The target is a PAC domain-containing protein from Lactobacillus, possibly just one domain of it: MNLFSIHMPKSVSKVKAIVDDLRSGRKDKHAFWFEVRGRFVYIQYLAVRNKAGEYLGVLEVLQDITDLRALQGKKKEL

The starting binder is a 126-residue nanobody, numbered sequentially rather than by an antibody scheme: QVQLQESGGGLVQAGGSLTLSCAVSGLTLSNYYFGWFRQAPGKEREFVAAISWLLGSTYYTDSVKGRFTISRDNAKNTVFLQMNSLKPEDTAVYYCAADLRLTLPDGSFKPVNAYWGQGTQVTVSS

The site is mostly β-strand, with the target's N-terminal residues alongside. It offers the hydrophobic side chains of Phe34, Val41, Leu59 and Leu62, among the charges of Arg37, Arg39, Glu60 and Asp64. All structures and binding outcomes here come from computation, not measurement. Each candidate is built on and compared with the reference, the best design so far.

## Candidate 1: position 55

In this model, p.Leu55Asn appears to weaken binding. The binder's Leu55, in CDR2, rests against target Phe34 and Leu62, whereas the Asn variant cannot be placed reliably. A short, polar amide is probably a poor partner for those hydrophobic side chains. The starting design remains the reference.

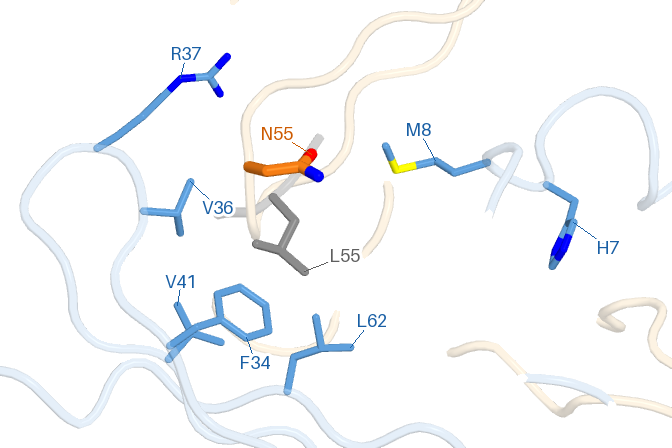
The p.Leu55Asn change near target Phe34, Val41 and Leu62, with the old side chain gray, the new one orange and target residues blue. The close-ups each come from a single predicted structure, whose polar contacts are dashed; only those that persist from model to model count as bonds in the text.

## Candidate 2: positions 28 and 57

For the binder carrying p.Thr28Asp/p.Ser57Thr, predicted association is favored over the reference. Position 28, in CDR1, makes no lasting contact before or after, and CDR2 position 57 gives up a glancing touch on target His7. Elsewhere, binder Asn31 and Leu104 gain packing on target Gln63 and Glu60 respectively, while Ser30 loses Asp64 and Leu54 loses Arg39. Neither change can be credited alone, and both are carried forward.

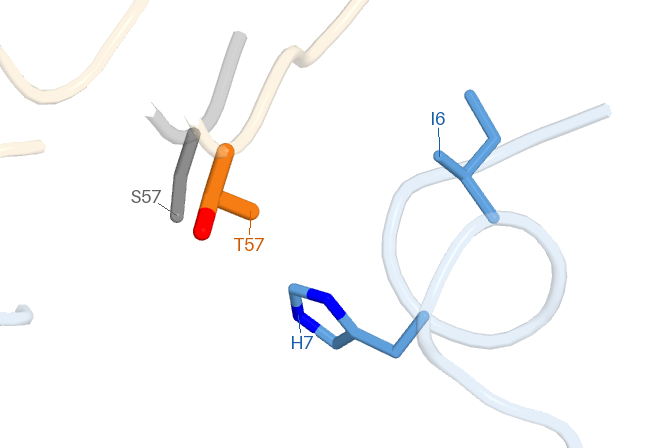
The p.Ser57Thr change beside target Ile6 and His7.

## Candidate 3: position 29

The model suggests that p.Leu29Ala lowers affinity. Neither side chain at this CDR1 position holds onto the target, but nearby Asn31 loses its packing on target Gln63. The leucine may support the loop from within, and it stays.

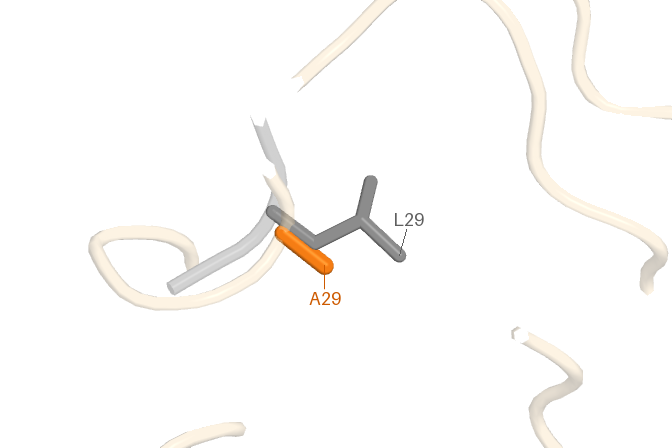
The p.Leu29Ala change, with no target residue near enough to draw.

## Candidate 4: position 59

Under p.Tyr59Leu, predicted affinity goes down. The binder's Tyr59, in CDR2, hydrogen-bonds to target Glu60, while leucine lacks the hydroxyl and finds no stable partner. Binder Thr57 picks up target Ile6 and His7, but Phe109 loses Val48 and Leu59, and Asn31 loses Gln63. The missing hydrogen bond plausibly contributes, and the tyrosine is retained.

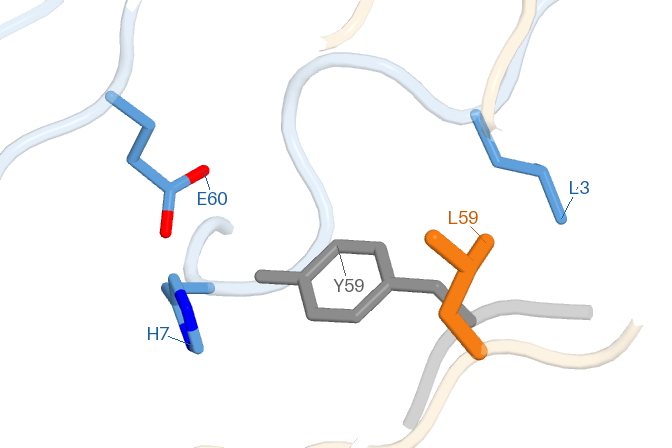
The p.Tyr59Leu change near target Leu3, His7 and Glu60.

## Candidate 5: positions 59 and 101

The pair p.Tyr59Leu/p.Arg101Lys may render the binder less potent than the reference. With Tyr59 bonded to target Glu60 and CDR3's Arg101 lying against target Leu59 and Val61, replacing both leaves no dependable pose. Lysine keeps the charge but lacks arginine's flat guanidinium group. Since p.Tyr59Leu is already unfavorable alone, we cannot blame the lysine. Both changes are dropped.

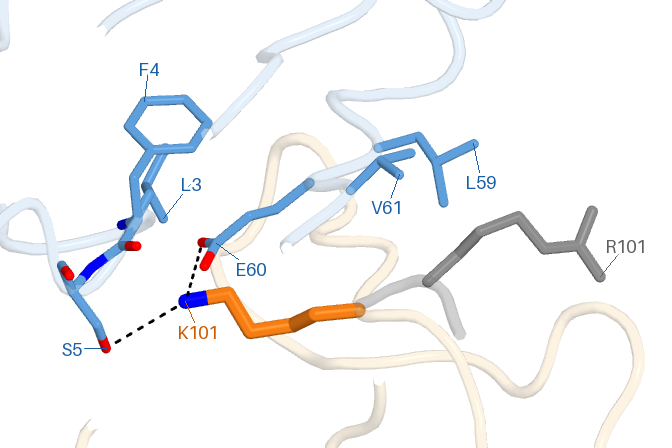
The p.Arg101Lys change near target Leu3, Leu59, Glu60 and Val61.

## Candidate 6: position 99

In this model, p.Asp99Tyr appears to improve binding. Neither residue at this CDR3 position engages the target steadily, yet the pose shifts. Binder Leu54 gains target Gln63, and Leu55 gains Val41 and a backbone hydrogen bond to Arg37. In exchange, binder Asn31 loses Gln63 and Asp64, and Tyr33 loses its bond to the Leu62 backbone. The effect looks indirect, perhaps through the shape of CDR3. This becomes the reference.

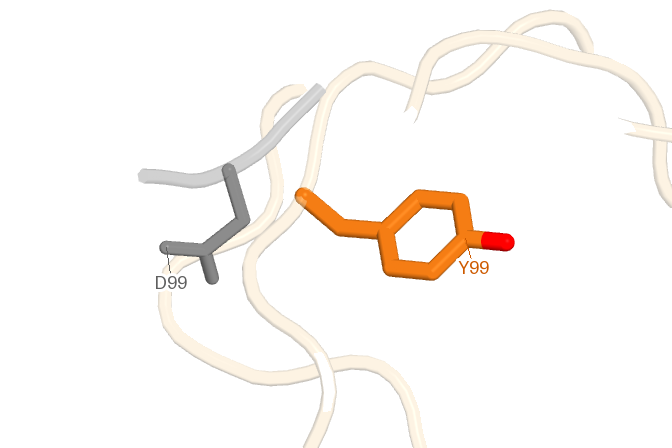
The p.Asp99Tyr change, with no target residue within drawing range.

## Candidate 7: position 54

With p.Leu54Arg, modelled association is strongly disfavored. CDR2's Leu54 packs against target Val41, Gln63 and Asp64, and its backbone bonds to Arg37. Arginine forms a salt bridge with Asp64 and touches Leu62, but abandons Val41 and the backbone bond and brings its charge close to target Arg39. Binder Arg101 also loses its salt bridge to Glu60. The new ion pair apparently cannot repay all that, so leucine stays.

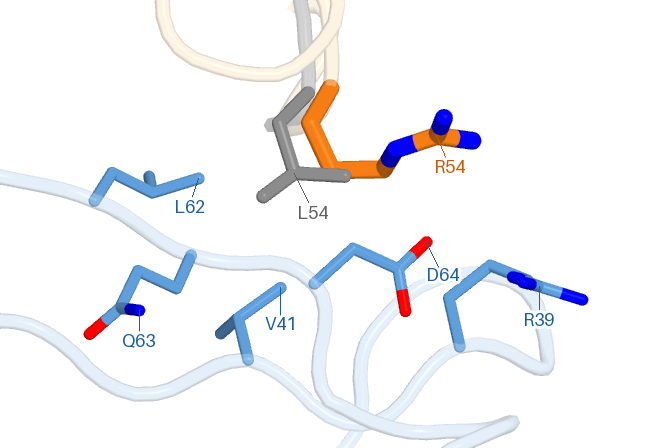
The p.Leu54Arg change among target Arg39, Val41, Leu62 and Asp64.

## Candidate 8: positions 55 and 104

The model suggests that p.Leu55Phe/p.Leu104His leaves affinity lower than before. Phenylalanine keeps Leu55's contacts and adds target Val36 and Ile43. In CDR3, histidine turns a marginal contact with target Leu56 into a hydrogen bond to its backbone. However, binder Leu54 loses Gln63, and the salt bridge from Arg101 to Glu60 disappears. Local gains may come at the expense of the wider fit, though we cannot say which change is responsible. Neither is kept.

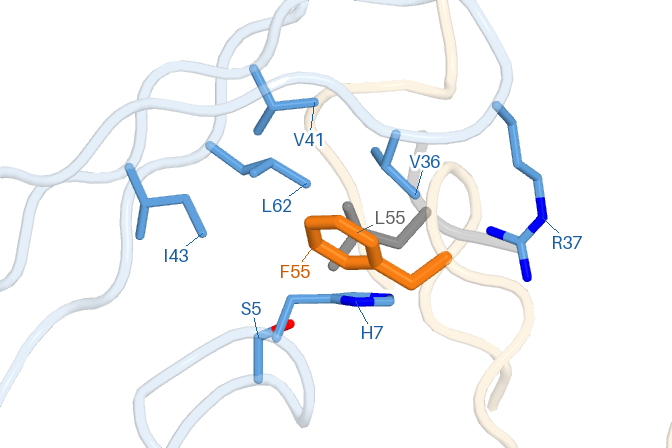
The p.Leu55Phe change among target His7, Val36, Val41, Ile43 and Leu62.

## Candidate 9: positions 54 and 103

Under p.Leu54Ile/p.Thr103Leu, computed affinity holds about steady. Isoleucine preserves the Val41 and Asp64 packing and the Arg37 bond, trading target Gln63 for Leu62. CDR3 position 103 moves from target Leu3 to Val19 and Tyr45, keeping its main-chain bond with Val58. The pose shifts, and binder Leu102 and Pro105 lose target Leu59 and Leu56 respectively. Gains and losses may cancel, and the reference stands.

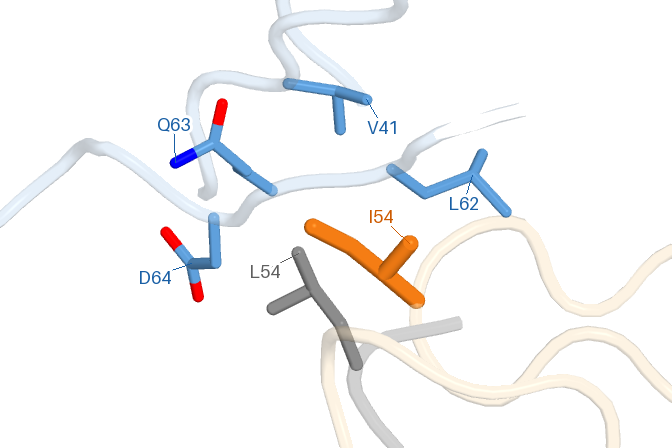
The p.Leu54Ile change beside target Val41, Leu62, Gln63 and Asp64.

## Candidate 10: position 31

The change p.Asn31Arg is predicted to make the binder more potent. In CDR1, Asn31 only grazes target Leu62 and Gln63, and arginine only grazes Leu62. The pose shifts, but no new salt bridge appears, and the contacts do not explain the gain. Arg31 joins the reference.

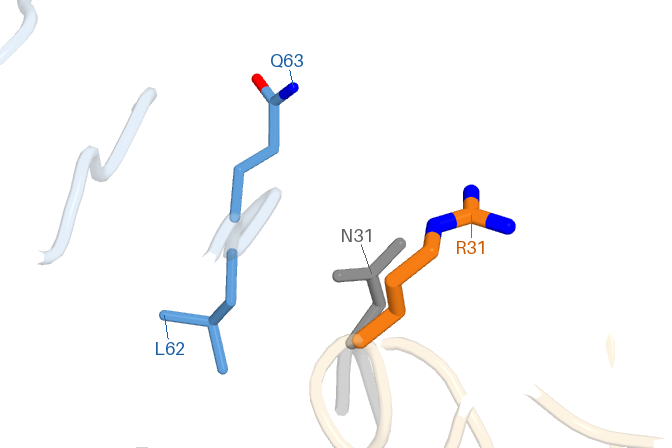
The p.Asn31Arg change near target Leu62 and Gln63.

## Candidate 11: position 99

In this model, p.Tyr99Asp appears to leave the binder much worse at binding. Again neither residue makes a persistent target contact, but restoring aspartate produces a different pose. This agrees with candidate 6 and suggests that tyrosine helps organize the binding loops. Tyr99 stays.

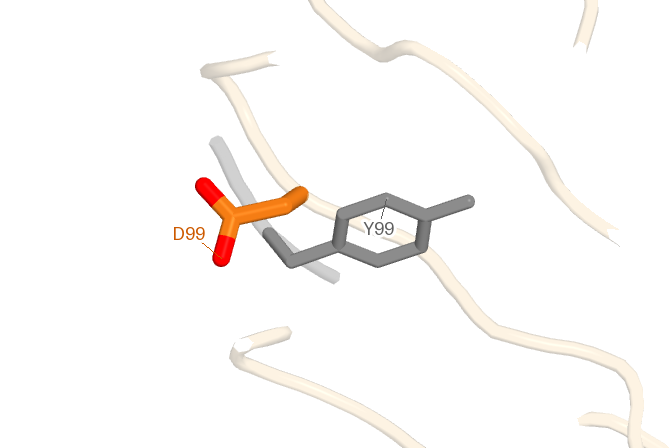
The p.Tyr99Asp change, with no target residue close enough to show.

## Candidate 12: position 102

For the binder carrying p.Leu102Pro, predicted association is heavily disfavored. CDR3's Leu102 lies across target Val48, Gly57, Val58 and Leu59, and with proline no trustworthy pose emerges. Proline has less reach, lacks an amide hydrogen and restricts the backbone. That could spoil both the packing and the main-chain bonds made by neighboring residues 101 and 103. The change is discarded.

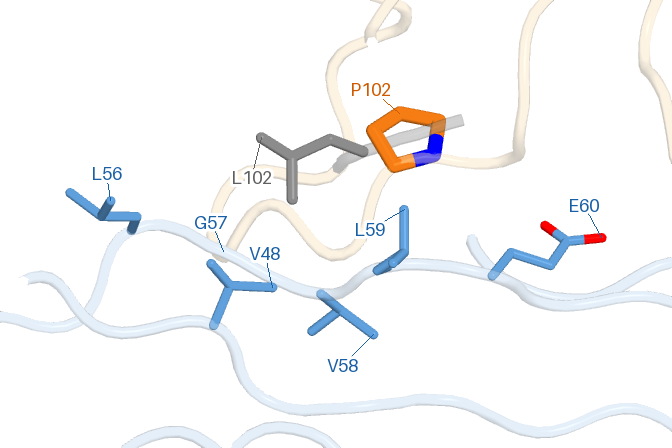
The p.Leu102Pro variant laid onto the earlier design's pose, near target Val48, Gly57, Val58 and Leu59.

## Candidate 13: position 55

The model suggests that p.Leu55Gln reduces affinity. Glutamine retains the backbone bond to target Arg37 and the packing on Leu62, but loses leucine's contacts with Phe34 and Val41. As with asparagine, an amide seems ill suited to this hydrophobic patch, and Leu55 is kept.

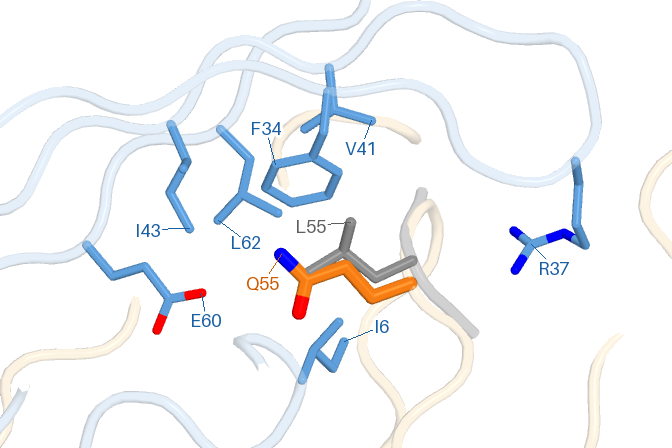
The p.Leu55Gln change among target Phe34, Arg37, Val41 and Leu62.

## Candidate 14: position 100

Under p.Leu100Phe, expected affinity is roughly unchanged. Either side chain at this CDR3 position merely brushes target Leu59, and binder Leu55 loses its contact with Leu62. The ring seems to find nothing more to pack against, so the reference is unaltered.

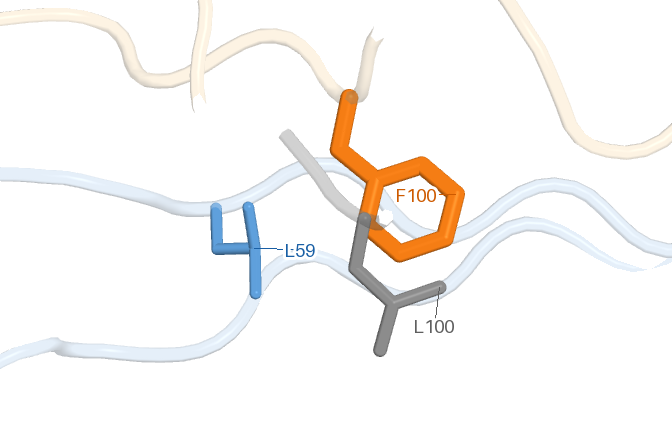
The p.Leu100Phe change beside target Leu59.

## Candidate 15: position 103

In prediction, p.Thr103Met leaves the binder about as potent as the reference. Methionine exchanges threonine's packing on target Leu3 for Val15, Val19 and Val58, preserving the main-chain bond to Val58. As the pose shifts, binder Phe47 and Phe109 reach target Ile6 and Ser108 reaches Ser5, while Leu55 loses Leu62. As in candidate 9, the backbone may matter more here than the side chain. Threonine remains.

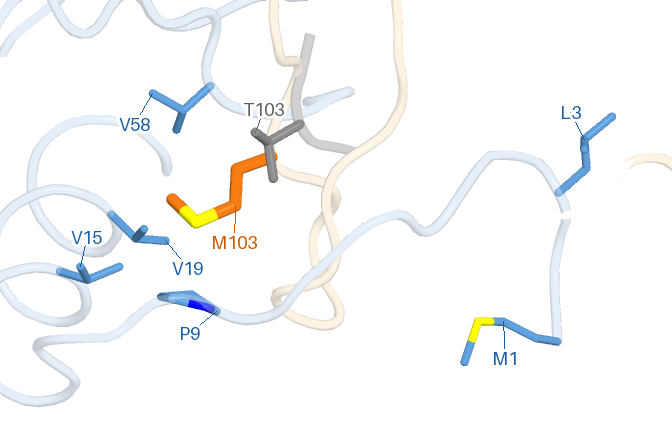
The p.Thr103Met change near target Leu3, Val15, Val19 and Val58.

## Candidate 16: position 33

In this model, p.Tyr33Trp appears to make binding neither better nor worse. CDR1's Tyr33 hydrogen-bonds to target Glu60 and packs against Glu60 and Leu62. Tryptophan, also an aromatic donor, keeps the bond but loses the packing, so the bond may be the more important part. The change is not adopted.

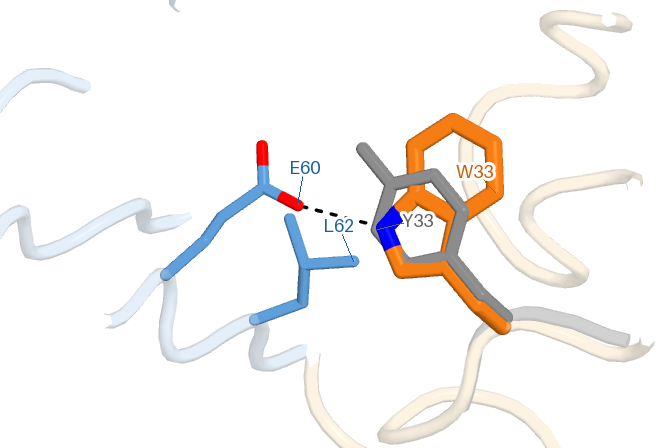
The p.Tyr33Trp change next to target Glu60 and Leu62.

## What the target asks of a binder

The best design overall is candidate 10, carrying p.Thr28Asp/p.Asn31Arg/p.Ser57Thr/p.Asp99Tyr: QVQLQESGGGLVQAGGSLTLSCAVSGLDLSRYYFGWFRQAPGKEREFVAAISWLLGTTYYTDSVKGRFTISRDNAKNTVFLQMNSLKPEDTAVYYCAAYLRLTLPDGSFKPVNAYWGQGTQVTVSS

Its interface is modelled with confidence, and it is predicted to bind far better than the starting design.

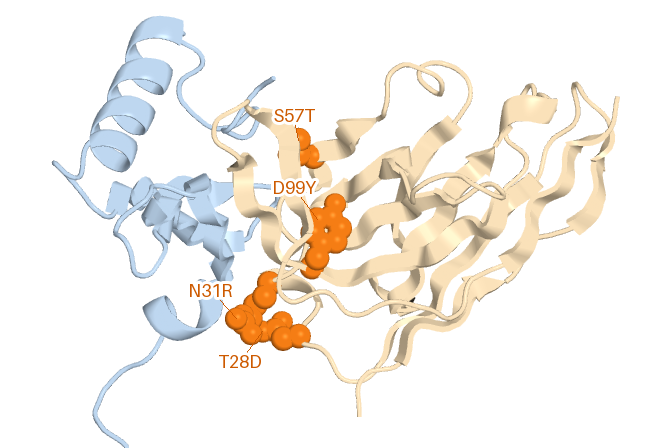
The whole final complex, with the target pale blue, the binder pale orange and side chains that differ from the start as orange spheres.

The predictions favor a CDR3 that pairs with the target's strand, binder Arg101 and Thr103 making main-chain bonds to Glu60 and Val58. Between them, Leu102 supplies hydrophobic packing, while position 103 accepts longer nonpolar side chains without gain. Binder Pro105 rests on target Tyr55 and Leu56, its backbone bonded to Arg23. Target Glu60 is well served by a salt bridge from Arg101 and an aromatic donor, tyrosine or tryptophan, at binder position 33.

In CDR2, the predictions favor aliphatic residues at 54 and 55, covering target Phe34, Val41 and Leu62 while their backbones bond to Arg37. They also favor keeping binder Leu29, Arg31, Tyr59 and Tyr99, although none makes a firm contact in the final complex. They argue against arginine at 54, amides at 55, aspartate at 99 and proline at 102, and against assuming that an extra contact improves the whole fit.